Researcher: What is the target?

Modeller: An addiction module antitoxin from Gammaproteobacteria, possibly just one domain of it. The site is mostly helical, with some strand and the amino terminus.

Researcher: The target sequence is MIVRYSDAFKRQLKRLSRRYRRIRSDVQPLLDQLCDGATPGDRIQVRGHVLYKVRVKNSDATRGKSGGYRIIYYLQTESERLLVAIYSKSDQGDIPHEILLEIIEQDD

The starting binder, a nanobody numbered sequentially along its chain, is EVKLVESGGGLVQPGGSLRLSCAASGSISRLNAIGWYRQTPGKQRDLVADIFLGFLTNYGDSVKGRFTISRDNTKNTVYLQMNSLKPEDTAVYYCYGQRTSTVDYWGQGTQVTVSS

Co-folded model of the target and the binder:
């Protein structure tokens, strides 16, 4: 299983990693699951594309205010997974579907 | 199973430069992290530099600006360019790779000595 990263995901992860020291260890289990071919998370439909949204704990978040991270990924092929976006719920709400579509199209 | 083999260590004068290489027996693109730690006698291993997911670099505070990590996927090798070396950089340098949250690999280490 091949896991790929959009330019948006790379920028978002880099930005979050400056603020949240444990983000790398927090996202690692999801990366393991995707590499093993699992498809965790909730399905969301965006204009004929099926994406997945996964909640990932944020170990740096204050207890009782946990929004965690949200990671959006896409099954590009049977053997390829594209990580589309990552954000912290404490920082923002969900990413608009139009933005998710743009990210997928730019990676093609 | 991944085997990591370091090379390029040695003796260098303060202010000098050295380039370490780490050759991997398996594809480094399947490692979530690959990079370098160092250890002095009596202390724990400290992060020097690594590359997470092939794009996110991180450096220890004491080496930031002086050391540069890079990788060459075609040669399956990661490099550590060390410039402006100081006596406190003297250590055994270990290549480190992480495949999963519970699976990692260490090289045997290469000695770097910065002699005043």
């Amino acid at each position: 299983m091949i896991v790929r990263y959009s330019d948006a995901f790379k920028r978002q992860l880099k930005r979050l990693s400056r603020r949240y020291r444990r983000i790398r260890s927090d996202v690692q289990p999801l990366l393991d699951q995707l590499c093993d071919g699992a498809t965790p998370g909730d399905r969301i439909q965006v204009r004929g594309h099926v994406l997945y949204k996964v909640r990932v704990k944020n170990s740096d978040a204050t207890r009782g205010k946990s929004g965690g991270y949200r990671i959006i990924y896409y099954l590009q092929t049977e053997s390829e997974r594209l990580l589309v976006a990552i954000y912290s719920k404490s920082d923002q709400g969900d990413i608009p579907h139009e933005i998710l579509l743009e990210i997928i199209e730019q990676d093609d | 199973e991944v085997k990591l083999v370091e090379s390029g260590g040695g003796l260098v004068q303060p202010g000098g430069s050295l380039r370490l290489s780490c050759a991997a027996s398996g594809s480094i693109s399947r490692l979530n992290a690959i990079g370098w730690y160092r250890q002095t006698p009596g202390k724990q291993r400290d992060l020097v530099a690594d590359i997470f997911l092939g794009f996110l670099t991180n450096y220890g505070d004491s080496v930031k600006g002086r050391f540069t990590i890079s990788r060459d996927n075609t040669k399956n090798t990661v490099y550590l360019q060390m410039n402006s070396l100081k006596p406190e950089d003297t250590a055994v340098y270990y290549c480190y790779g992480q495949r999963t949250s519970t699976v990692d690999y260490w090289g045997q280490g290469t000695q770097v000595t910065v002699s005043s």

How are variants judged?

Modeller: Structures and binding effects are computed, not measured, with a model scoring each interface. Every variant is compared with the reference, the best design so far.

Researcher: What does D50G do, in CDR2?

Modeller: Predicted affinity falls sharply, and no reliable pose emerges. Binder Asp50 forms a salt bridge with target Arg24. Glycine cannot supply that charge, which probably explains the loss.

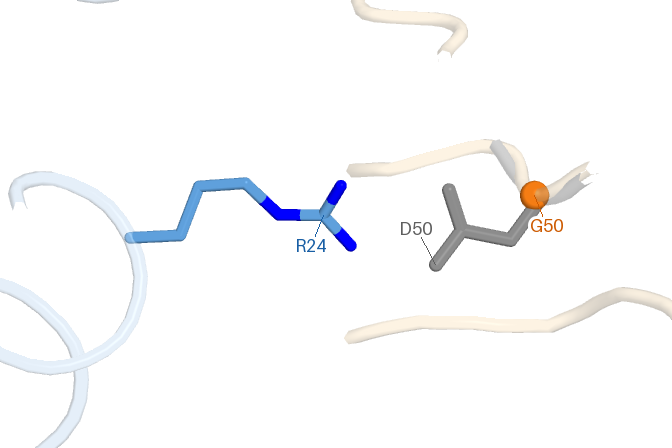
D50G overlaid on the earlier pose beside target Arg24, with the old side chain gray, the new orange and target residues blue. The close-ups each come from a single predicted structure, whose polar contacts are dashed; the text goes by what most predictions agree on, which may be fewer bonds.

Researcher: And F52D+S101Y, in CDR2 and CDR3?

Modeller: Far inferior by the score, with placement uncertain. In the reference, Phe52 rests against target Arg24 and Val27, while Ser101 hydrogen-bonds to target Asp32. Losing aromatic packing or crowding those bonds could each be responsible.

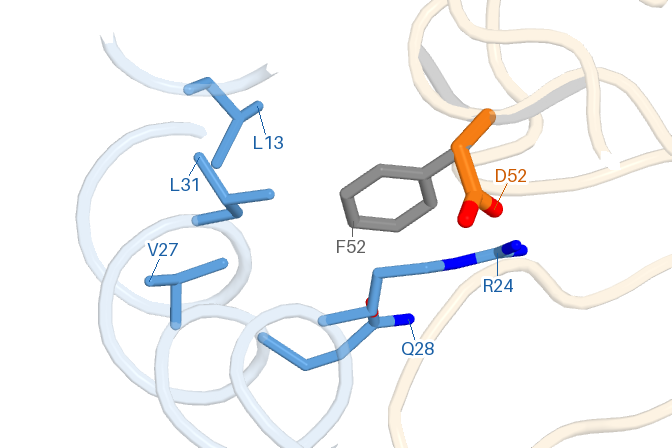
F52D overlaid on the earlier pose, with target Leu13, Arg24, Val27, Gln28 and Leu31.

Researcher: What about S101R alone?

Modeller: Predicted affinity holds steady. Serine's bonds to target Asp32 disappear and arginine only grazes Gln28, but binder Phe52 gains packing against Gln28, perhaps compensating. The reference stays.

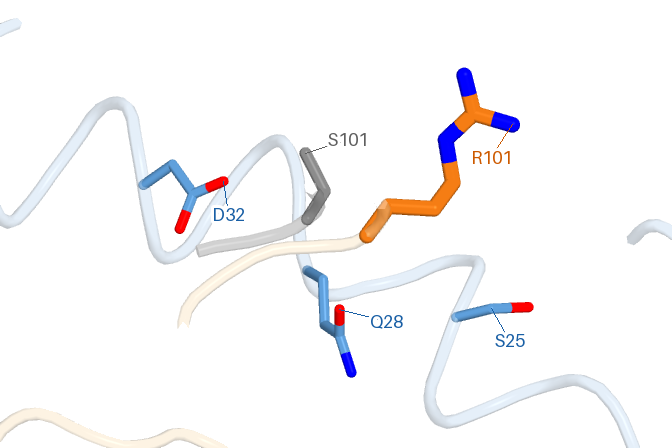
S101R with target Ser25, Gln28 and Asp32.

Researcher: How does F55Y+S101A fare?

Modeller: Predicted affinity falls steeply, leaving no dependable pose. Phe55 in CDR2 lies against target Lys10 and Leu13. The variant adds a hydroxyl there and removes the one Ser101 offers target Asp32, so neither replacement can be blamed individually.

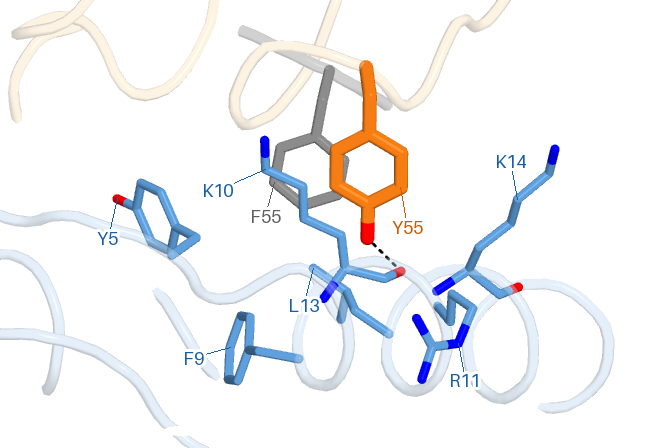
F55Y with target Phe9, Lys10, Leu13 and Lys14.

Researcher: What happens with N32Q, in CDR1?

Modeller: Predicted affinity rises, making this the reference. Asparagine merely leans on target Gln28, whereas glutamine hydrogen-bonds to both Gln28 and Asp32. Its extra methylene plausibly brings the amide within reach. Binder Phe52 also gains contact with Gln28.

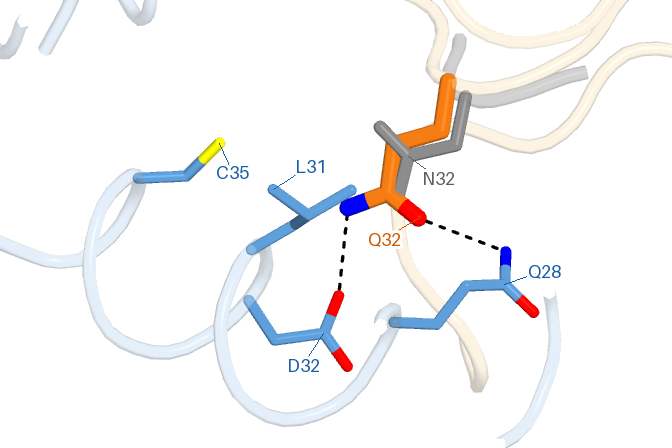
N32Q with target Gln28, Leu31, Asp32 and Cys35.

Researcher: And S101G?

Modeller: It is far inferior by the score. Serine packs against target Gln28 and bonds to Asp32, but glycine only brushes Cys35. Binder Phe52 and Gln98 lose their contacts with Gln28, while Phe55 picks up Lys14. A more flexible CDR3 may let the interface shift.

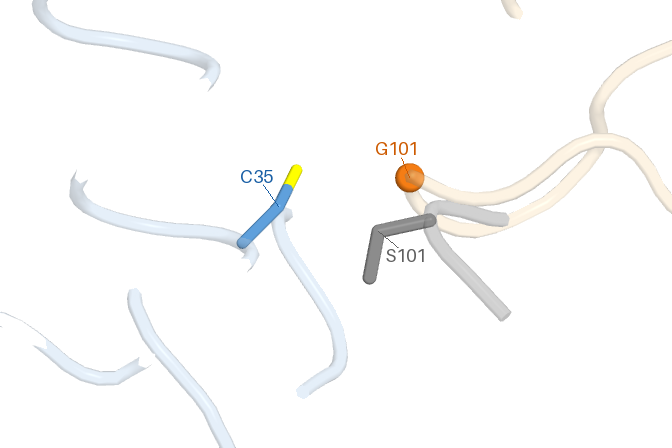
S101G near target Cys35, with the old binder overlaid on the new pose.

Researcher: What comes of A33V+S101R?

Modeller: This variant is superior by the score and becomes the reference. In CDR1, Ala33 has no steady contact, but valine reaches target Arg24. Arg101 keeps the backbone bond to Asp32, adds a salt bridge to it, and lies along Gln28 and Pro29. Binder Phe52 also meets Leu31. This comparison cannot divide the credit between the replacements.

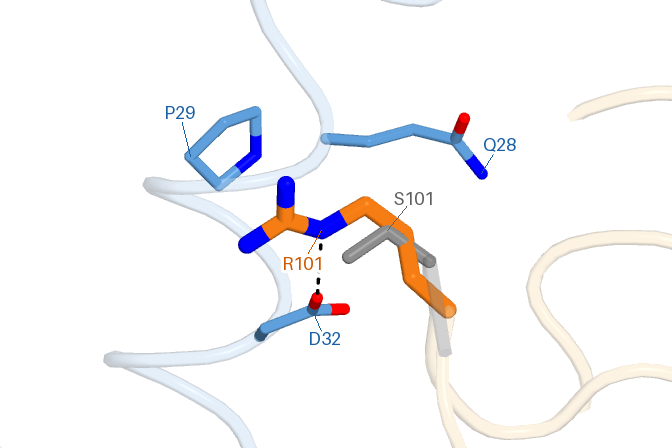
S101R with target Gln28, Pro29 and Asp32.

Researcher: What does T100I do, in CDR3?

Modeller: Predicted affinity falls a long way, and the binder has no convincing placement. Thr100 sits against target Asp32. A larger, wholly nonpolar side chain probably fits poorly beside that carboxylate.

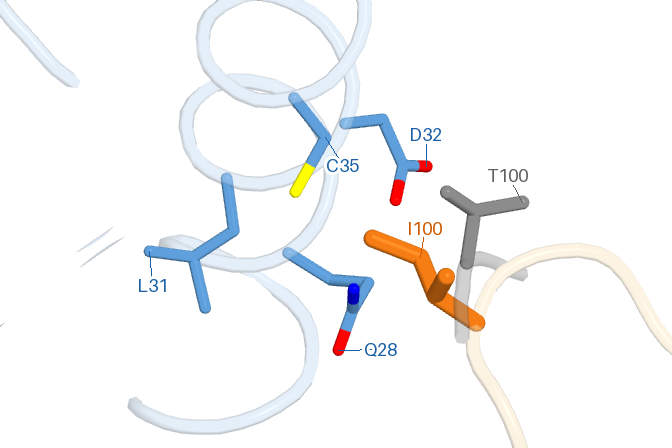
T100I with target Gln28, Leu31, Asp32 and Cys35.

Researcher: And R101S?

Modeller: Predicted affinity is essentially unchanged, so the reference keeps arginine. Serine trades the salt bridge to target Asp32 for a hydrogen bond, and both the Pro29 contact and Phe52's contact with Leu31 go. Since that costs so little, Val33 probably accounts for most of the earlier pair's gain.

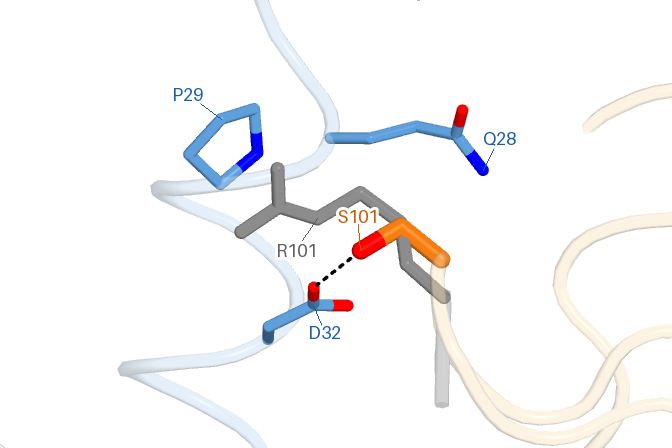
R101S with target Gln28, Pro29 and Asp32.

Researcher: How about T100S?

Modeller: The two are level by the score, and threonine stays. Serine makes only glancing contact with target Asp32, and binder Phe52 loses Leu31. Taken with isoleucine, this suggests that being small and polar matters more here than close packing.

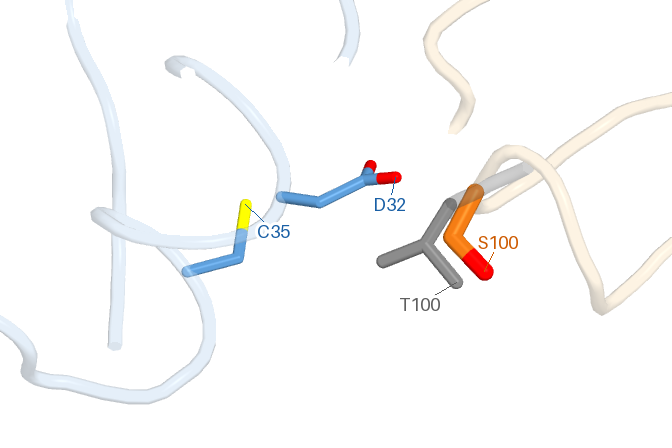
T100S with target Asp32 and Cys35.

Researcher: What follows from F55V?

Modeller: Predicted affinity rises, and this becomes the reference. Valine retains phenylalanine's contact with target Lys10 but gives up Leu13. Meanwhile, Arg99 in CDR3 gains a hydrogen bond to the backbone of target Met1. The smaller side chain may let the binder settle differently, though the local contacts alone do not explain the gain.

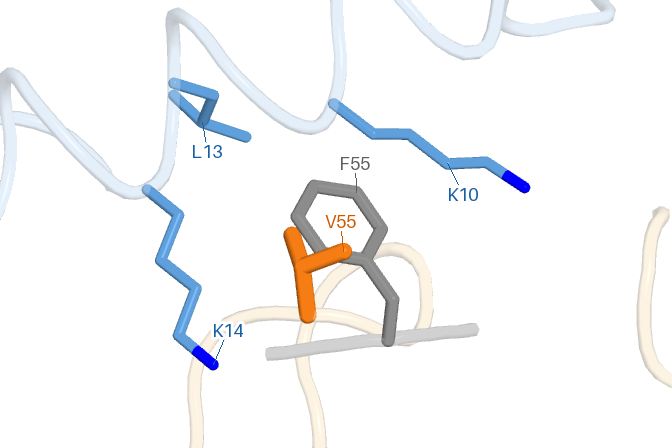
F55V with target Lys10, Leu13 and Lys14.

Researcher: And R101I?

Modeller: By the score, it is far inferior. Isoleucine touches target Asp32 and bonds to it through the backbone, but the salt bridge and the packing against Gln28 and Pro29 vanish. Binder Val33 also loses Arg24. With serine and arginine both tolerated, this acidic patch seems to prefer a polar neighbour.

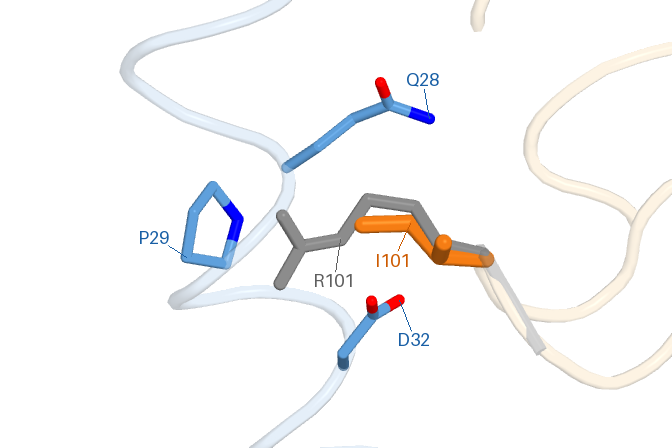
R101I with target Gln28, Pro29 and Asp32.

Researcher: What is the effect of Q32V?

Modeller: Predicted affinity falls. Valine preserves glutamine's packing against target Leu31 but cannot make its hydrogen bonds to Gln28 and Asp32, and binder Val33 again loses Arg24. As with asparagine, the likely shortcoming is the lack of an amide that reaches those partners.

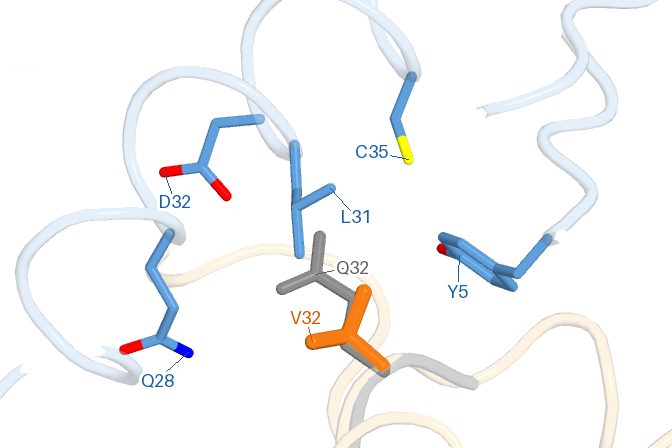
Q32V with target Gln28, Leu31, Asp32 and Cys35.

Researcher: How does D50G+R99F compare?

Modeller: It is far inferior by the score, without a trustworthy pose. Phenylalanine cannot reproduce Arg99's hydrogen bonds to the backbone of target Met1 and Cys35, and the Arg24 salt bridge is removed too. D50G was already heavily penalized alone, so this says little about position 99.

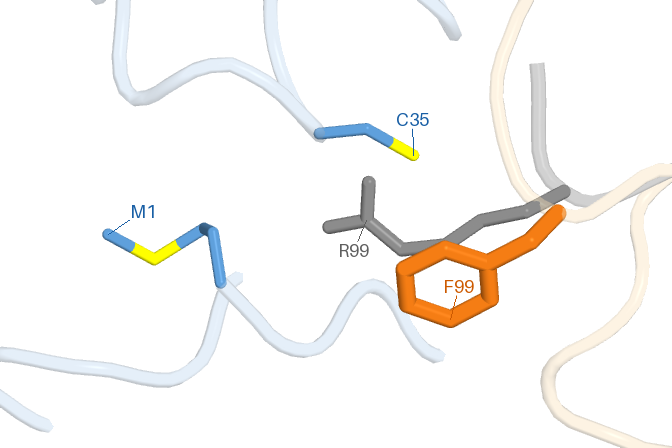
R99F overlaid on the earlier pose, with target Met1 and Cys35.

Researcher: And D50L+L53F, both in CDR2?

Modeller: Predicted affinity falls drastically, and the pose is unresolved. Leucine at 50 offers target Arg24 no countercharge. Leu53 nestles among target Tyr5, Leu13 and Leu31, where a ring might be too bulky, but the lost charge could suffice to explain the result.

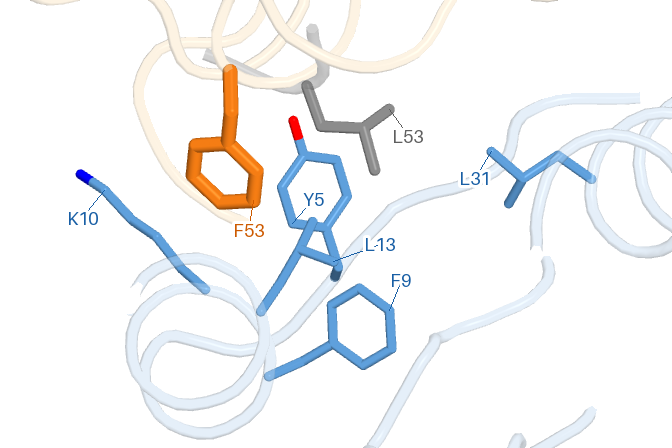
L53F with target Tyr5, Phe9, Leu13 and Leu31.

Researcher: What about S29N, in CDR1?

Modeller: Predicted affinity barely moves, and the reference stands. Serine has no consistent contact, and asparagine only skims target Val3 and Tyr5, so the position appears peripheral.

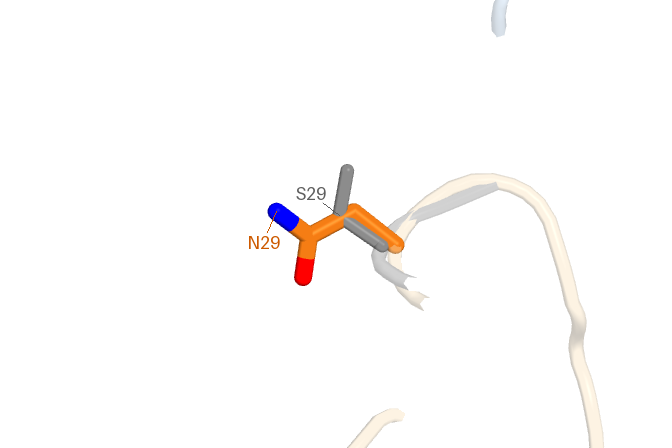
S29N, with no target residue close enough to draw.

Researcher: Which design is best overall?

Modeller: The one carrying N32Q+A33V+F55V+S101R. It is far superior to the start by the score, and its interface is confidently predicted.

Its sequence is EVKLVESGGGLVQPGGSLRLSCAASGSISRLQVIGWYRQTPGKQRDLVADIFLGVLTNYGDSVKGRFTISRDNTKNTVYLQMNSLKPEDTAVYYCYGQRTRTVDYWGQGTQVTVSS

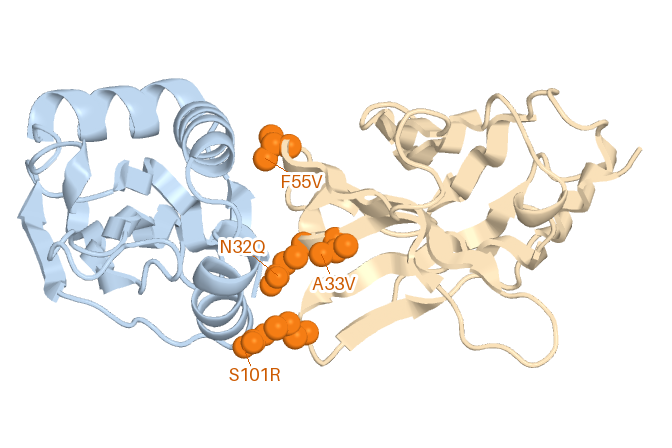
The final complex, with the target pale blue, the binder pale orange and side chains that differ from the start as orange spheres.

Researcher: What does this target want from a binder?

Modeller: The predictions favor an acidic residue at binder position 50 facing target Arg24, with Val33 packing alongside. Phe52, Leu53 and Leu56 cover the largely hydrophobic surface around target Leu13 and Leu31, though none was varied alone. At 55, compact valine is preferred to phenylalanine.

Around target Gln28 and Asp32, they favor polar partners: glutamine at 32, threonine or serine at 100, and arginine or serine at 101. Binder Gln98 and Arg99 add hydrogen bonds to target Gln28 and to the backbone of Met1 and Cys35. The changes to avoid are removing the charge at 50, putting aliphatic side chains at 32, 100 or 101, and using glycine at 101.